# Designing a binder around thioredoxin's Trp73

Trp73 is the residue to notice first on this target, a bacterial thioredoxin. It is a broad aromatic side chain in a loop, right beside Cys74, the first cysteine of the motif thioredoxins use to reduce disulfide bonds.

Target: MSTTASSPSVLVSCPHCQASNRIPEARLGEQPGCGRCHQPLLDGRPVALDDLNLDAVLRHSDRPVIVDFWAAWCGPCRQMAPQFQAAAAQLQGRALFAKVDSDACPEASARHAIRSIPTLVAFRSGREIGRLSGAMPAAQIVRWVEGLSGQV

The binder is an 80-residue miniprotein.

Starting design: DLAEEAIRELRELVEEFQKKGRDFRIIELEDVNGNIRLQIESGSSEEEVAELLRRIEKIFRKFYEKSNGEISFDVRVIPR

Here is the predicted structure of the unmutated complex.
């Protein structure tokens, strides 16, 4: 049985080991595991990334990767954290949600020209496709992400 | 108090850059219920903005830790 005509797939970078995984679209909501490290790929829970692994995760993901740049001293970041987590859960299987501690990862912050936090930056296939600054409710985050991928 | 001390250190830091001829101007620097908001307008290069932000964030971290997390911060650098 051929899977090419009836089983489209997408490339997903593992946020834990950075391996590329090709996952059938029909299985994205089933919390697929990474073929290399067996950790979940798109389980609707934000994952922490750092200066060492951020670019590798961004490079080969066909699904949007939504990165929250934050820091512990940031009051509005604290307010947004539960909203970001709720948005990630609502968009399970559709996007990877990640967090980067700007205080611990100054190179990532500088490389992406972060001038305020919290800032959400969306990537697809290694390219920035949008950004929003400021704390916002989960519903706003979800609408923003859906607008990025559903605009065509 | 710690919030007033943090505001003073932040203002002195921006003034240090201004004395060196760098294009930074404080638009807002105030304590809003334990969150100190700093907004700066700048036409400086991304490299110069990043340098200032690294210095500002050290002050933020210092006072966040000294206050046991009771003082928090945010910052925005707005292009001219």
């Amino acid at each position: 049985m051929s899977t090419t005509a009836s089983s489209p797939s997408v490339l997903v970078s593992c946020p834990h080991c950075q391996a590329s995984n090709r996952i059938p679209e029909a299985r994205l909501g089933e919390q697929p595991g990474c073929g290399r490290c067996h950790q979940p790929l798109l389980d609707g829970r934000p994952v922490a990334l750092d200066d060492l692994n951020l670019d590798a995760v961004l490079r080969h993901s066909d699904r949007p990767v939504i990165v929250d740049f934050w820091a512990a001293w940031c009051g509005p970041c604290r307010q947004m954290a539960p909203q970001f987590q709720a948005a990630a859960a609502q968009l399970q299987g559709r996007a990877l949600f990640a967090k980067v501690d700007s205080d611990a990862c100054p190179e990532a912050s500088a490389r992406h020209a972060i001038r305020s936090i919290p800032t959400l930056v969306a990537f697809r296939s290694g390219r920035e496709i949008g950004r929003l600054s400021g704390a916002m409710p989960a519903a706003q985050i979800v609408r923003w992400v859906e607008g990025l991928s559903g605009q065509v | 108090d710690l919030a007033e001390e943090a505001i003073r250190e932040l203002r002195e830091l921006v003034e240090e850059f201004q004395k060196k001829g760098r294009d930074f101007r404080i638009i807002e620097l105030e304590d809003v219920n334990g969150n100190i908001r700093l907004q700066i307008e700048s036409g400086s290069s991304e490299e110069e903005v990043a340098e200032l932000l690294r210095r500002i964030e050290k002050i933020f971290r210092k006072f966040y830790e000294k206050s046991n997390g009771e003082i928090s911060f945010d910052v925005r650098v707005i292009p001219r």

Two binder elements do the work. In helix 2, Glu57, Phe60 and Tyr64 lie against the target's Trp73, Arg61 forms a salt bridge with Asp103, and Glu46 forms another with Arg115. In strand 3, the backbone of Phe73 pairs with Trp73 and Gly75, and that of Val77 with Arg115.

Everything here, structures and outcomes alike, comes from a structure prediction model rather than from measurement, and real binding may differ. Each trial mutates the running best, and a variant takes its place only if it is predicted to be better.

## Helix 2, strand 3 and Arg115

Trial 1. Sort Glu15 to Lys, Phe60 to Met and Val77 to Ile, made together, into one of three bins: stronger binder, weaker binder, or no change.

Prediction: Weaker binder, by a wide margin. Phe60 sat on the target's Trp73, and Val77 both touched Arg115 and hydrogen-bonded with it through its backbone. Glu15, in helix 1, touched nothing. The variant has no dependable modelled placement, so its new contacts are unknown. Methionine's lack of an aromatic ring for Trp73 may be part of the problem.

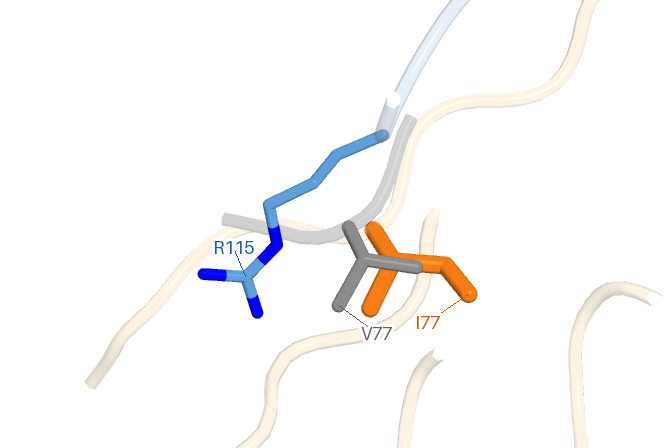
Val77 to Ile, with the old side chain gray, the new one orange and the target's Arg115 blue. The close-ups each come from a single predicted structure, whose polar contacts are dashed; the text counts only contacts that most of the models share.

Trial 2. Categorise Glu46 to Leu, Val49 to Met and Asp74 to Tyr: affinity-enhancing, affinity-reducing, or affinity-neutral.

Prediction: Affinity-reducing, and strongly so. Glu46 and Val49, on helix 2, both met the target's Arg115, while Asp74 on strand 3 rested against Pro76. The model can't place this variant reliably either. Leucine has no charge to offer Arg115, which probably hurts, though three changes at once hide each one's share.

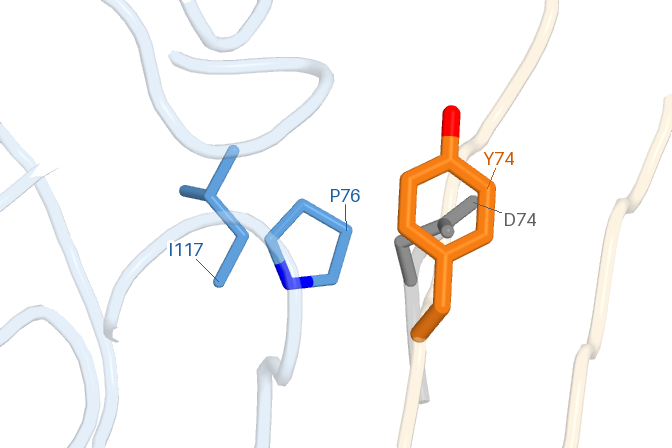
Asp74 to Tyr, near the target's Pro76 and Ile117.

Trial 3. Statement: Asn35 to Asp, Glu46 to Arg and Glu57 to Arg would together impair recognition of the target. True?

Prediction: True, recognition would be impaired. Arg46 gives up the salt bridge with Arg115. Its side chain instead hydrogen-bonds to the backbone of Arg111 and touches Ala113. Arg57 stays on Trp73, as Glu57 did, and Asp35 loses a marginal contact with Gly75 and Pro76. New contacts from Ala50 to Ala110 and Val75 to Trp73 don't compensate. Two arginines repel, so position 46 is a likely weak point.

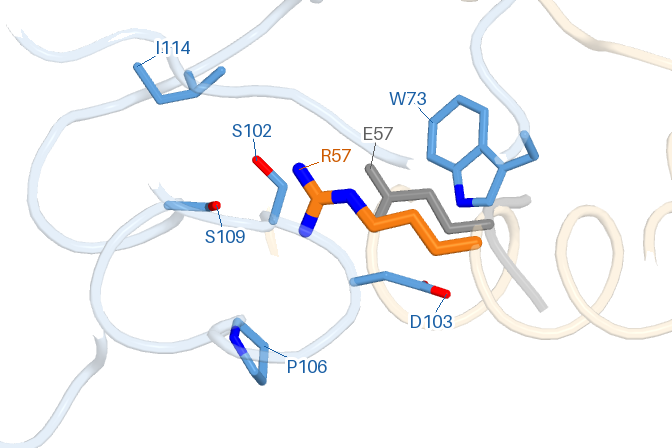
Glu57 to Arg, among the target's Trp73, Ser102, Asp103 and Pro106.

## Helix 2 over Trp73

Trial 4. Sort Glu46 to Asp, Glu57 to Val and Tyr64 to Gly: stronger binder, weaker binder, or no change?

Prediction: Weaker binder, by a large step. Before, Glu46 held Arg115, Glu57 lay on Trp73 with its charge uncomfortably close to Asp103, and Tyr64 covered Ala72 and Trp73. No trustworthy pose replaces that arrangement. Glycine has no side chain with which to cover Trp73, a plausible contributor.

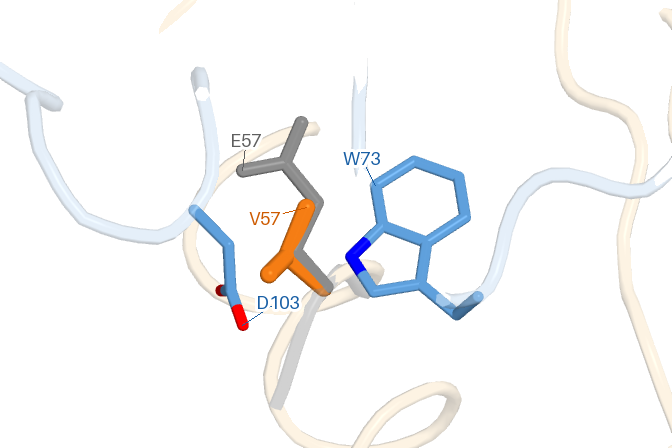
Glu57 to Val, near the target's Trp73 and Asp103.

Trial 5. Categorise Phe73 to Leu, Asp74 to Glu and Ile78 to Val, all on strand 3: affinity-enhancing, affinity-reducing, or affinity-neutral.

Prediction: Affinity-reducing, again strongly. Leu73 still touches Trp73 and pairs with its backbone, but the backbone pairing with Gly75 is gone. Glu74 stays against Pro76, and position 78 keeps only a glancing contact with Arg115. Elsewhere, Glu46 loses its salt bridge, while Tyr64 and Val75 gain contacts with Ala72 and Trp73. Losing the aromatic ring at position 73 may matter most.

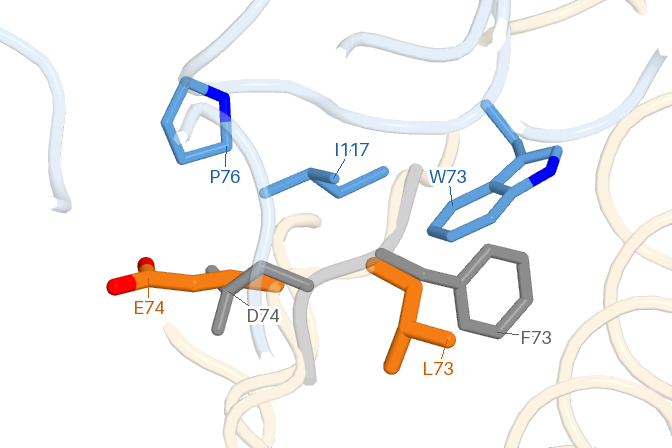
Phe73 to Leu and Asp74 to Glu, near the target's Trp73, Pro76 and Ile117.

Trial 6. Statement: Tyr64 to Trp with Arg76 to Ile would impair recognition of the target. True?

Prediction: True, recognition would be impaired. Trp64 keeps Tyr64's contacts with Ala72 and Trp73, and its side chain adds a hydrogen bond to the backbone of Ala72. On strand 3, Ile76 loses the contact Arg76 made with Ser116. One side gains and the other loses, so the contacts alone don't settle why the total falls.

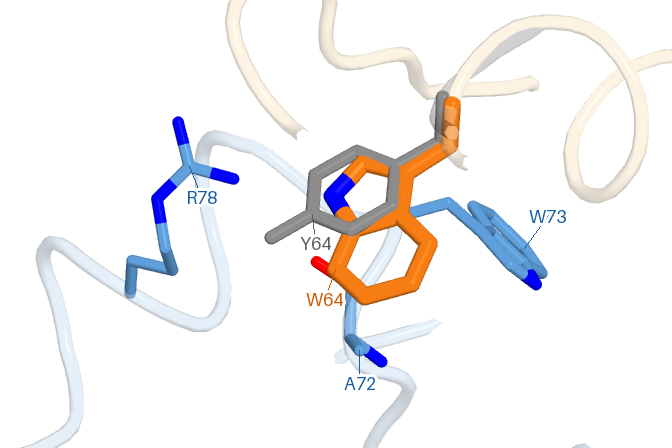
Tyr64 to Trp, near the target's Ala72, Trp73 and Arg78.

Trial 7. Into which bin do Asn35 to His, Tyr64 to Trp and Arg76 to Thr fall: stronger binder, weaker binder, or no change?

Prediction: Weaker binder, and far weaker. Asn35, on strand 2, only grazed Gly75 and Pro76, Tyr64 covered Ala72 and Trp73, and Arg76 touched Ser116. The modelled complex is too uncertain to show what His35, Trp64 and Thr76 do, so the size of the drop stays unexplained.

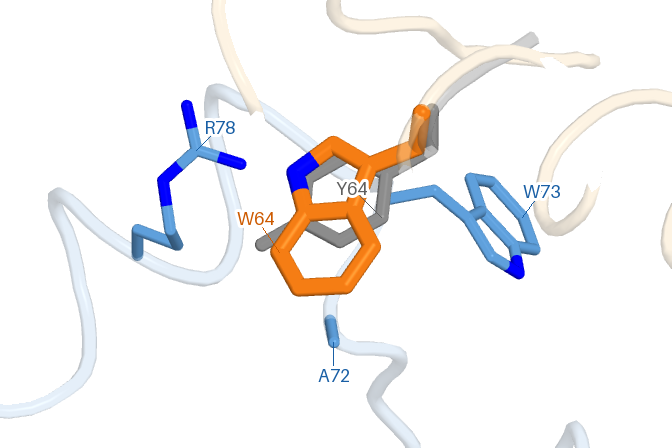
Tyr64 to Trp, this time alongside Asn35 to His and Arg76 to Thr, near the target's Ala72, Trp73 and Arg78.

Trial 8. Categorise Phe60 to Met, Tyr64 to Trp and Arg76 to Ser: affinity-enhancing, affinity-reducing, or affinity-neutral.

Prediction: Affinity-reducing, by a wide margin. Phe60 and Tyr64 both lay on Trp73, and Arg76 on Ser116; the variant's own contacts can't be read with confidence. As in trial 1, methionine takes an aromatic ring away from Trp73, which may weigh against it.

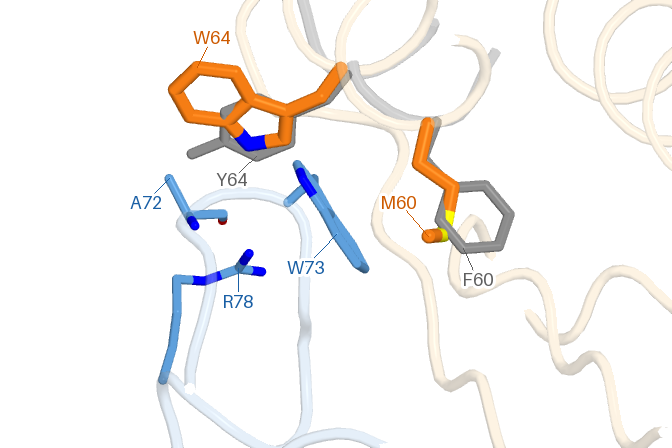
Tyr64 to Trp and Phe60 to Met, near the target's Ala72, Trp73 and Arg78.

## Strand 3 and the Arg115–Ser116 loop

Trial 9. Statement: Val49 to Trp with Arg76 to Tyr would impair recognition of the target. True?

Prediction: True, and the expected loss is large. Val49 rested on Arg115 and Arg76 on the neighbouring Ser116. Neither replacement has a reliable position. Tryptophan is much bulkier than valine, so crowding near Arg115 is a reasonable suspicion, no more.

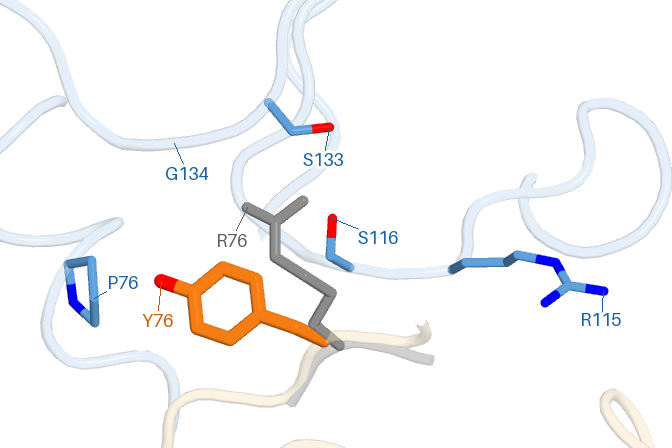
Arg76 to Tyr, laid onto the earlier design's pose, near the target's Pro76, Arg115 and Ser116.

Trial 10. Sort Val49 to Leu, Phe73 to Tyr and Val75 to Ala into stronger binder, weaker binder, or no change.

Prediction: Weaker binder, by a lot. Val49 touched Arg115, Phe73 touched Trp73 and paired with it and Gly75 through the backbone, and Val75 brushed Arg115, Ser116 and Ile117. With no settled pose for the variant, the contacts don't say which of these fairly modest swaps does the harm.

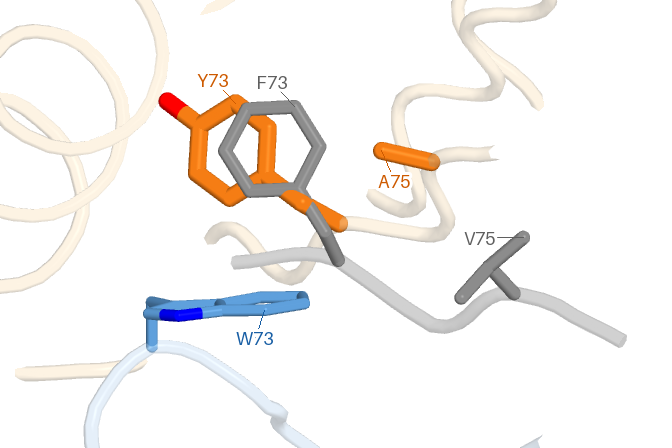
Phe73 to Tyr and Val75 to Ala, near the target's Trp73.

Trial 11. Categorise Ser44 to Asn, Phe60 to Ala and Arg76 to Tyr: affinity-enhancing, affinity-reducing, or affinity-neutral.

Prediction: Affinity-reducing, strongly. Ser44, in a loop, made only slight contact with Arg115, Phe60 lay on Trp73, and Arg76 met Ser116. The new arrangement can't be modelled with confidence. Alanine is far too small to replace phenylalanine's ring, a likely part of the loss.

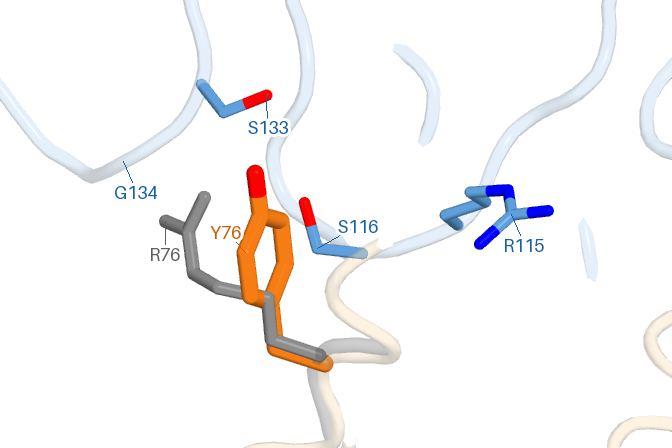
Arg76 to Tyr, laid onto the earlier design's pose, near the target's Arg115 and Ser116.

Trial 12. Statement: Phe60 to Asn with Asp74 to Asn would impair recognition of the target. True?

Prediction: True, recognition would be badly impaired. Phe60 covered Trp73 and Asp74 sat against Pro76, and the model finds no dependable pose to replace them. Asparagine at 60 is small and polar where an aromatic ring met another, which probably counts against it.

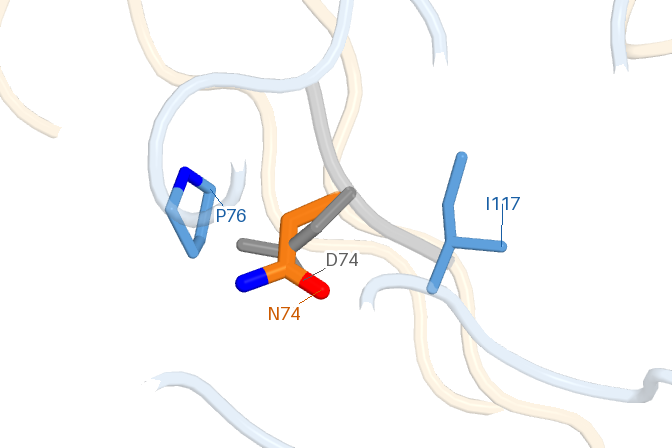
Asp74 to Asn, laid onto the earlier design's pose, near the target's Pro76 and Ile117.

## Along the length of helix 2

Trial 13. Sort Val49 to Ile, Glu57 to Ala and Tyr64 to Leu: stronger binder, weaker binder, or no change?

Prediction: Weaker binder. Ile49 makes less of Arg115 than Val49 did. Ala57 removes the charge near Asp103 but now merely grazes Trp73. Leu64 still touches Ala72 and Trp73, and Val75 gains a contact with Trp73. Alanine's small size probably costs cover at position 57.

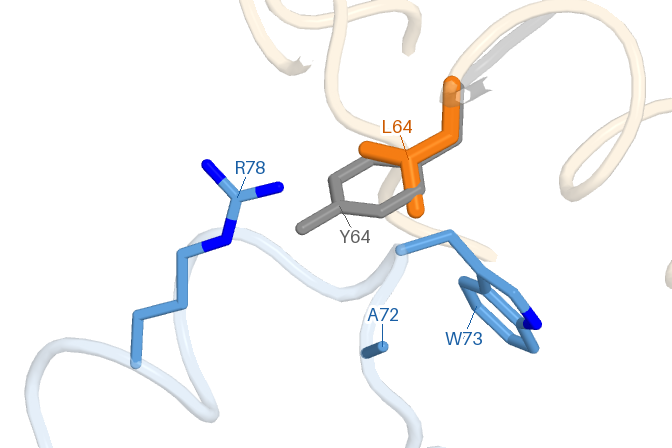
Tyr64 to Leu, near the target's Ala72, Trp73 and Arg78.

Trial 14. Categorise Asn35 to Lys, Tyr64 to Ile and Asp74 to Asn: affinity-enhancing, affinity-reducing, or affinity-neutral.

Prediction: Affinity-reducing, by a wide margin. Tyr64 had covered Ala72 and Trp73, Asp74 touched Pro76, and Asn35 hardly reached the target. The variant's pose is unreliable. Isoleucine brings no aromatic ring to Trp73, which may contribute.

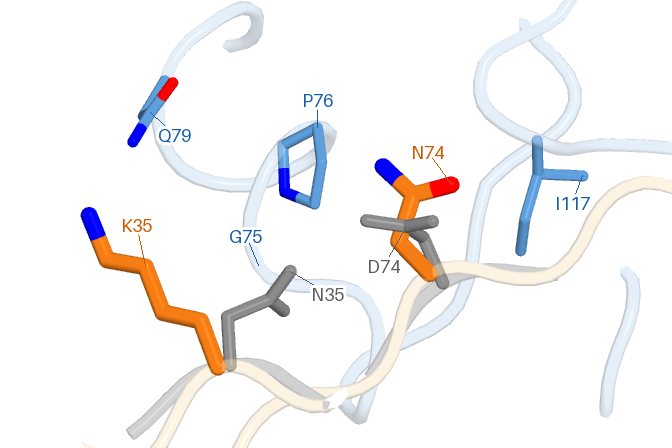
Asp74 to Asn and Asn35 to Lys, laid onto the earlier design's pose, near the target's Gly75, Pro76 and Ile117.

Trial 15. Statement: Phe60 to Met, Tyr64 to Met and Val75 to Asp would impair recognition of the target. True?

Prediction: True, and severely. Phe60 and Tyr64 were both on Trp73, and Val75 lightly touched Arg115, Ser116 and Ile117. No firm pose emerges for the variant. Two aromatic rings vanish from around Trp73 at once, a likely handicap.

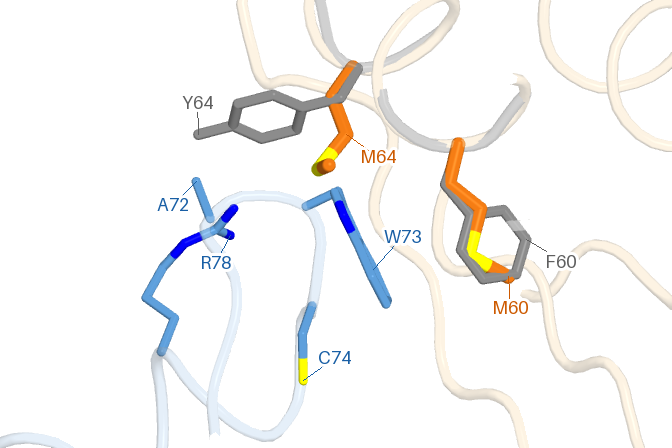
Tyr64 to Met and Phe60 to Met, laid onto the earlier design's pose, near the target's Ala72, Trp73 and Cys74.

Trial 16. Sort Glu46 to Trp and Val49 to Tyr: stronger binder, weaker binder, or no change?

Prediction: Weaker binder, by a large margin. Both positions served Arg115, Glu46 through a salt bridge and Val49 through contact. Where the new rings go is unclear. Tryptophan can't replace glutamate's negative charge, which probably matters here.

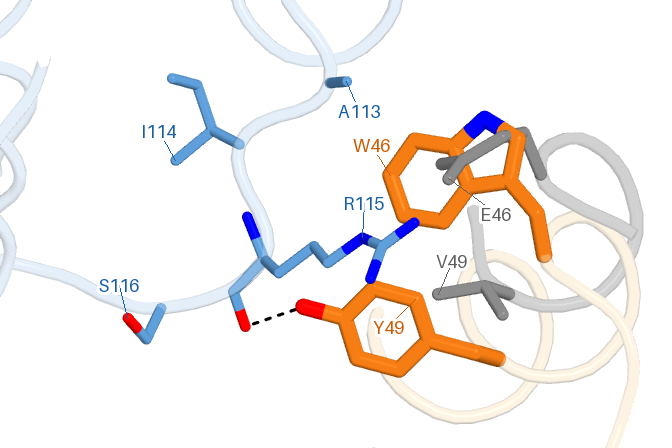
Glu46 to Trp and Val49 to Tyr, near the target's Ala113, Ile114, Arg115 and Ser116.

## Position 57, Trp73 and Asp103

Trial 17. Categorise Glu28 to Lys, Glu57 to Met and Asn68 to Glu: affinity-enhancing, affinity-reducing, or affinity-neutral.

Prediction: Affinity-enhancing, by a wide margin. Met57 keeps the contact with Trp73, adds Ser102, and removes the negative charge that sat near Asp103. That relief, with a side chain still long enough to cover Trp73, is the likeliest reason. Positions 28 and 68 touch nothing before or after, and their share is untested. All three mutations carry forward in the new running best.

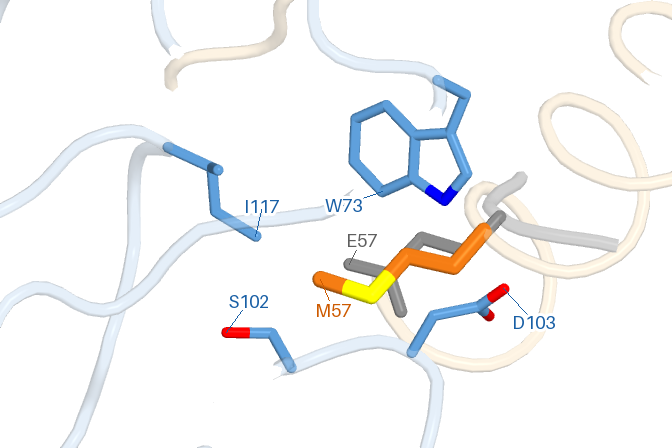
Glu57 to Met, near the target's Trp73, Ser102 and Asp103.

Trial 18. Statement: Met57 to Tyr with Arg76 to Ser would impair recognition of the target. True?

Prediction: Not true; recognition would improve. Tyr57 holds on to Trp73 and Ser102 and reaches Asp103 as well. Ser76 has only light contact with Arg115 and Ser116, less than Arg76 had with Ser116. The larger aromatic side chain at 57 plausibly explains the gain, though the two mutations weren't separated. Both carry forward.

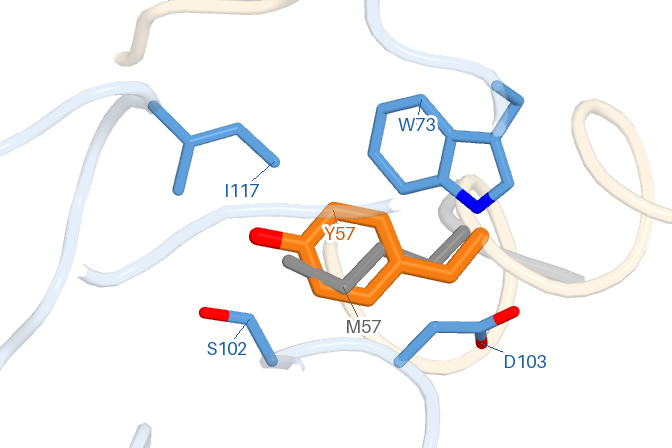
Met57 to Tyr, near the target's Trp73, Ser102 and Asp103.

## The final complex

The overall best is the trial 18 design, predicted to be far better than the start. It differs at positions 28, 57, 68 and 76.

Final design: DLAEEAIRELRELVEEFQKKGRDFRIIKLEDVNGNIRLQIESGSSEEEVAELLRRIYKIFRKFYEKSEGEISFDVSVIPR

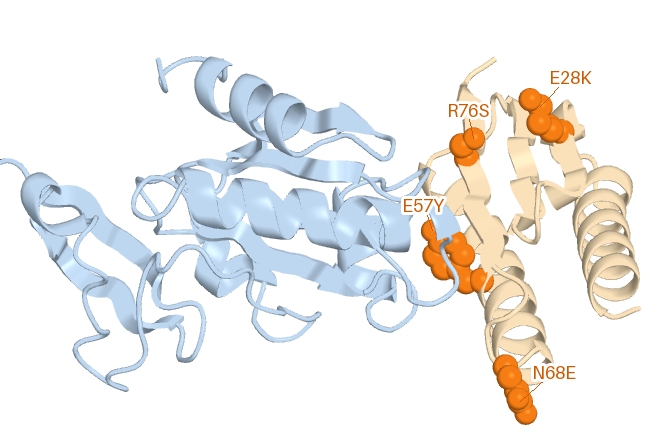
The whole final complex, target pale blue and binder pale orange, with the side chains that differ from the start as orange spheres.

## What this target wants from a binder

The predictions favor a helix that covers Trp73 with aromatic side chains. Phe60 and Tyr64 belong to that cover, and every replacement tried at either came with a loss, though always in company. Position 57 wants a sizeable side chain without a negative charge: methionine and then tyrosine accompanied gains, while arginine, valine and alanine did not. Arg61, never mutated, keeps its salt bridge with Asp103.

On strand 3, the predictions favor keeping Phe73, Asp74 and Val77, which meet Trp73, Pro76 and Arg115. Position 76 looks more forgiving, since serine appears in the best design as well as in a poor one.

Near Arg115, Val49 is best left alone, as larger side chains there never accompanied a gain. Glu46 is less certain: replacing it always went with a loss, yet its salt bridge is not among the final design's predicted contacts. Above all, avoid negative charge beside Asp103 and small or polar side chains over Trp73.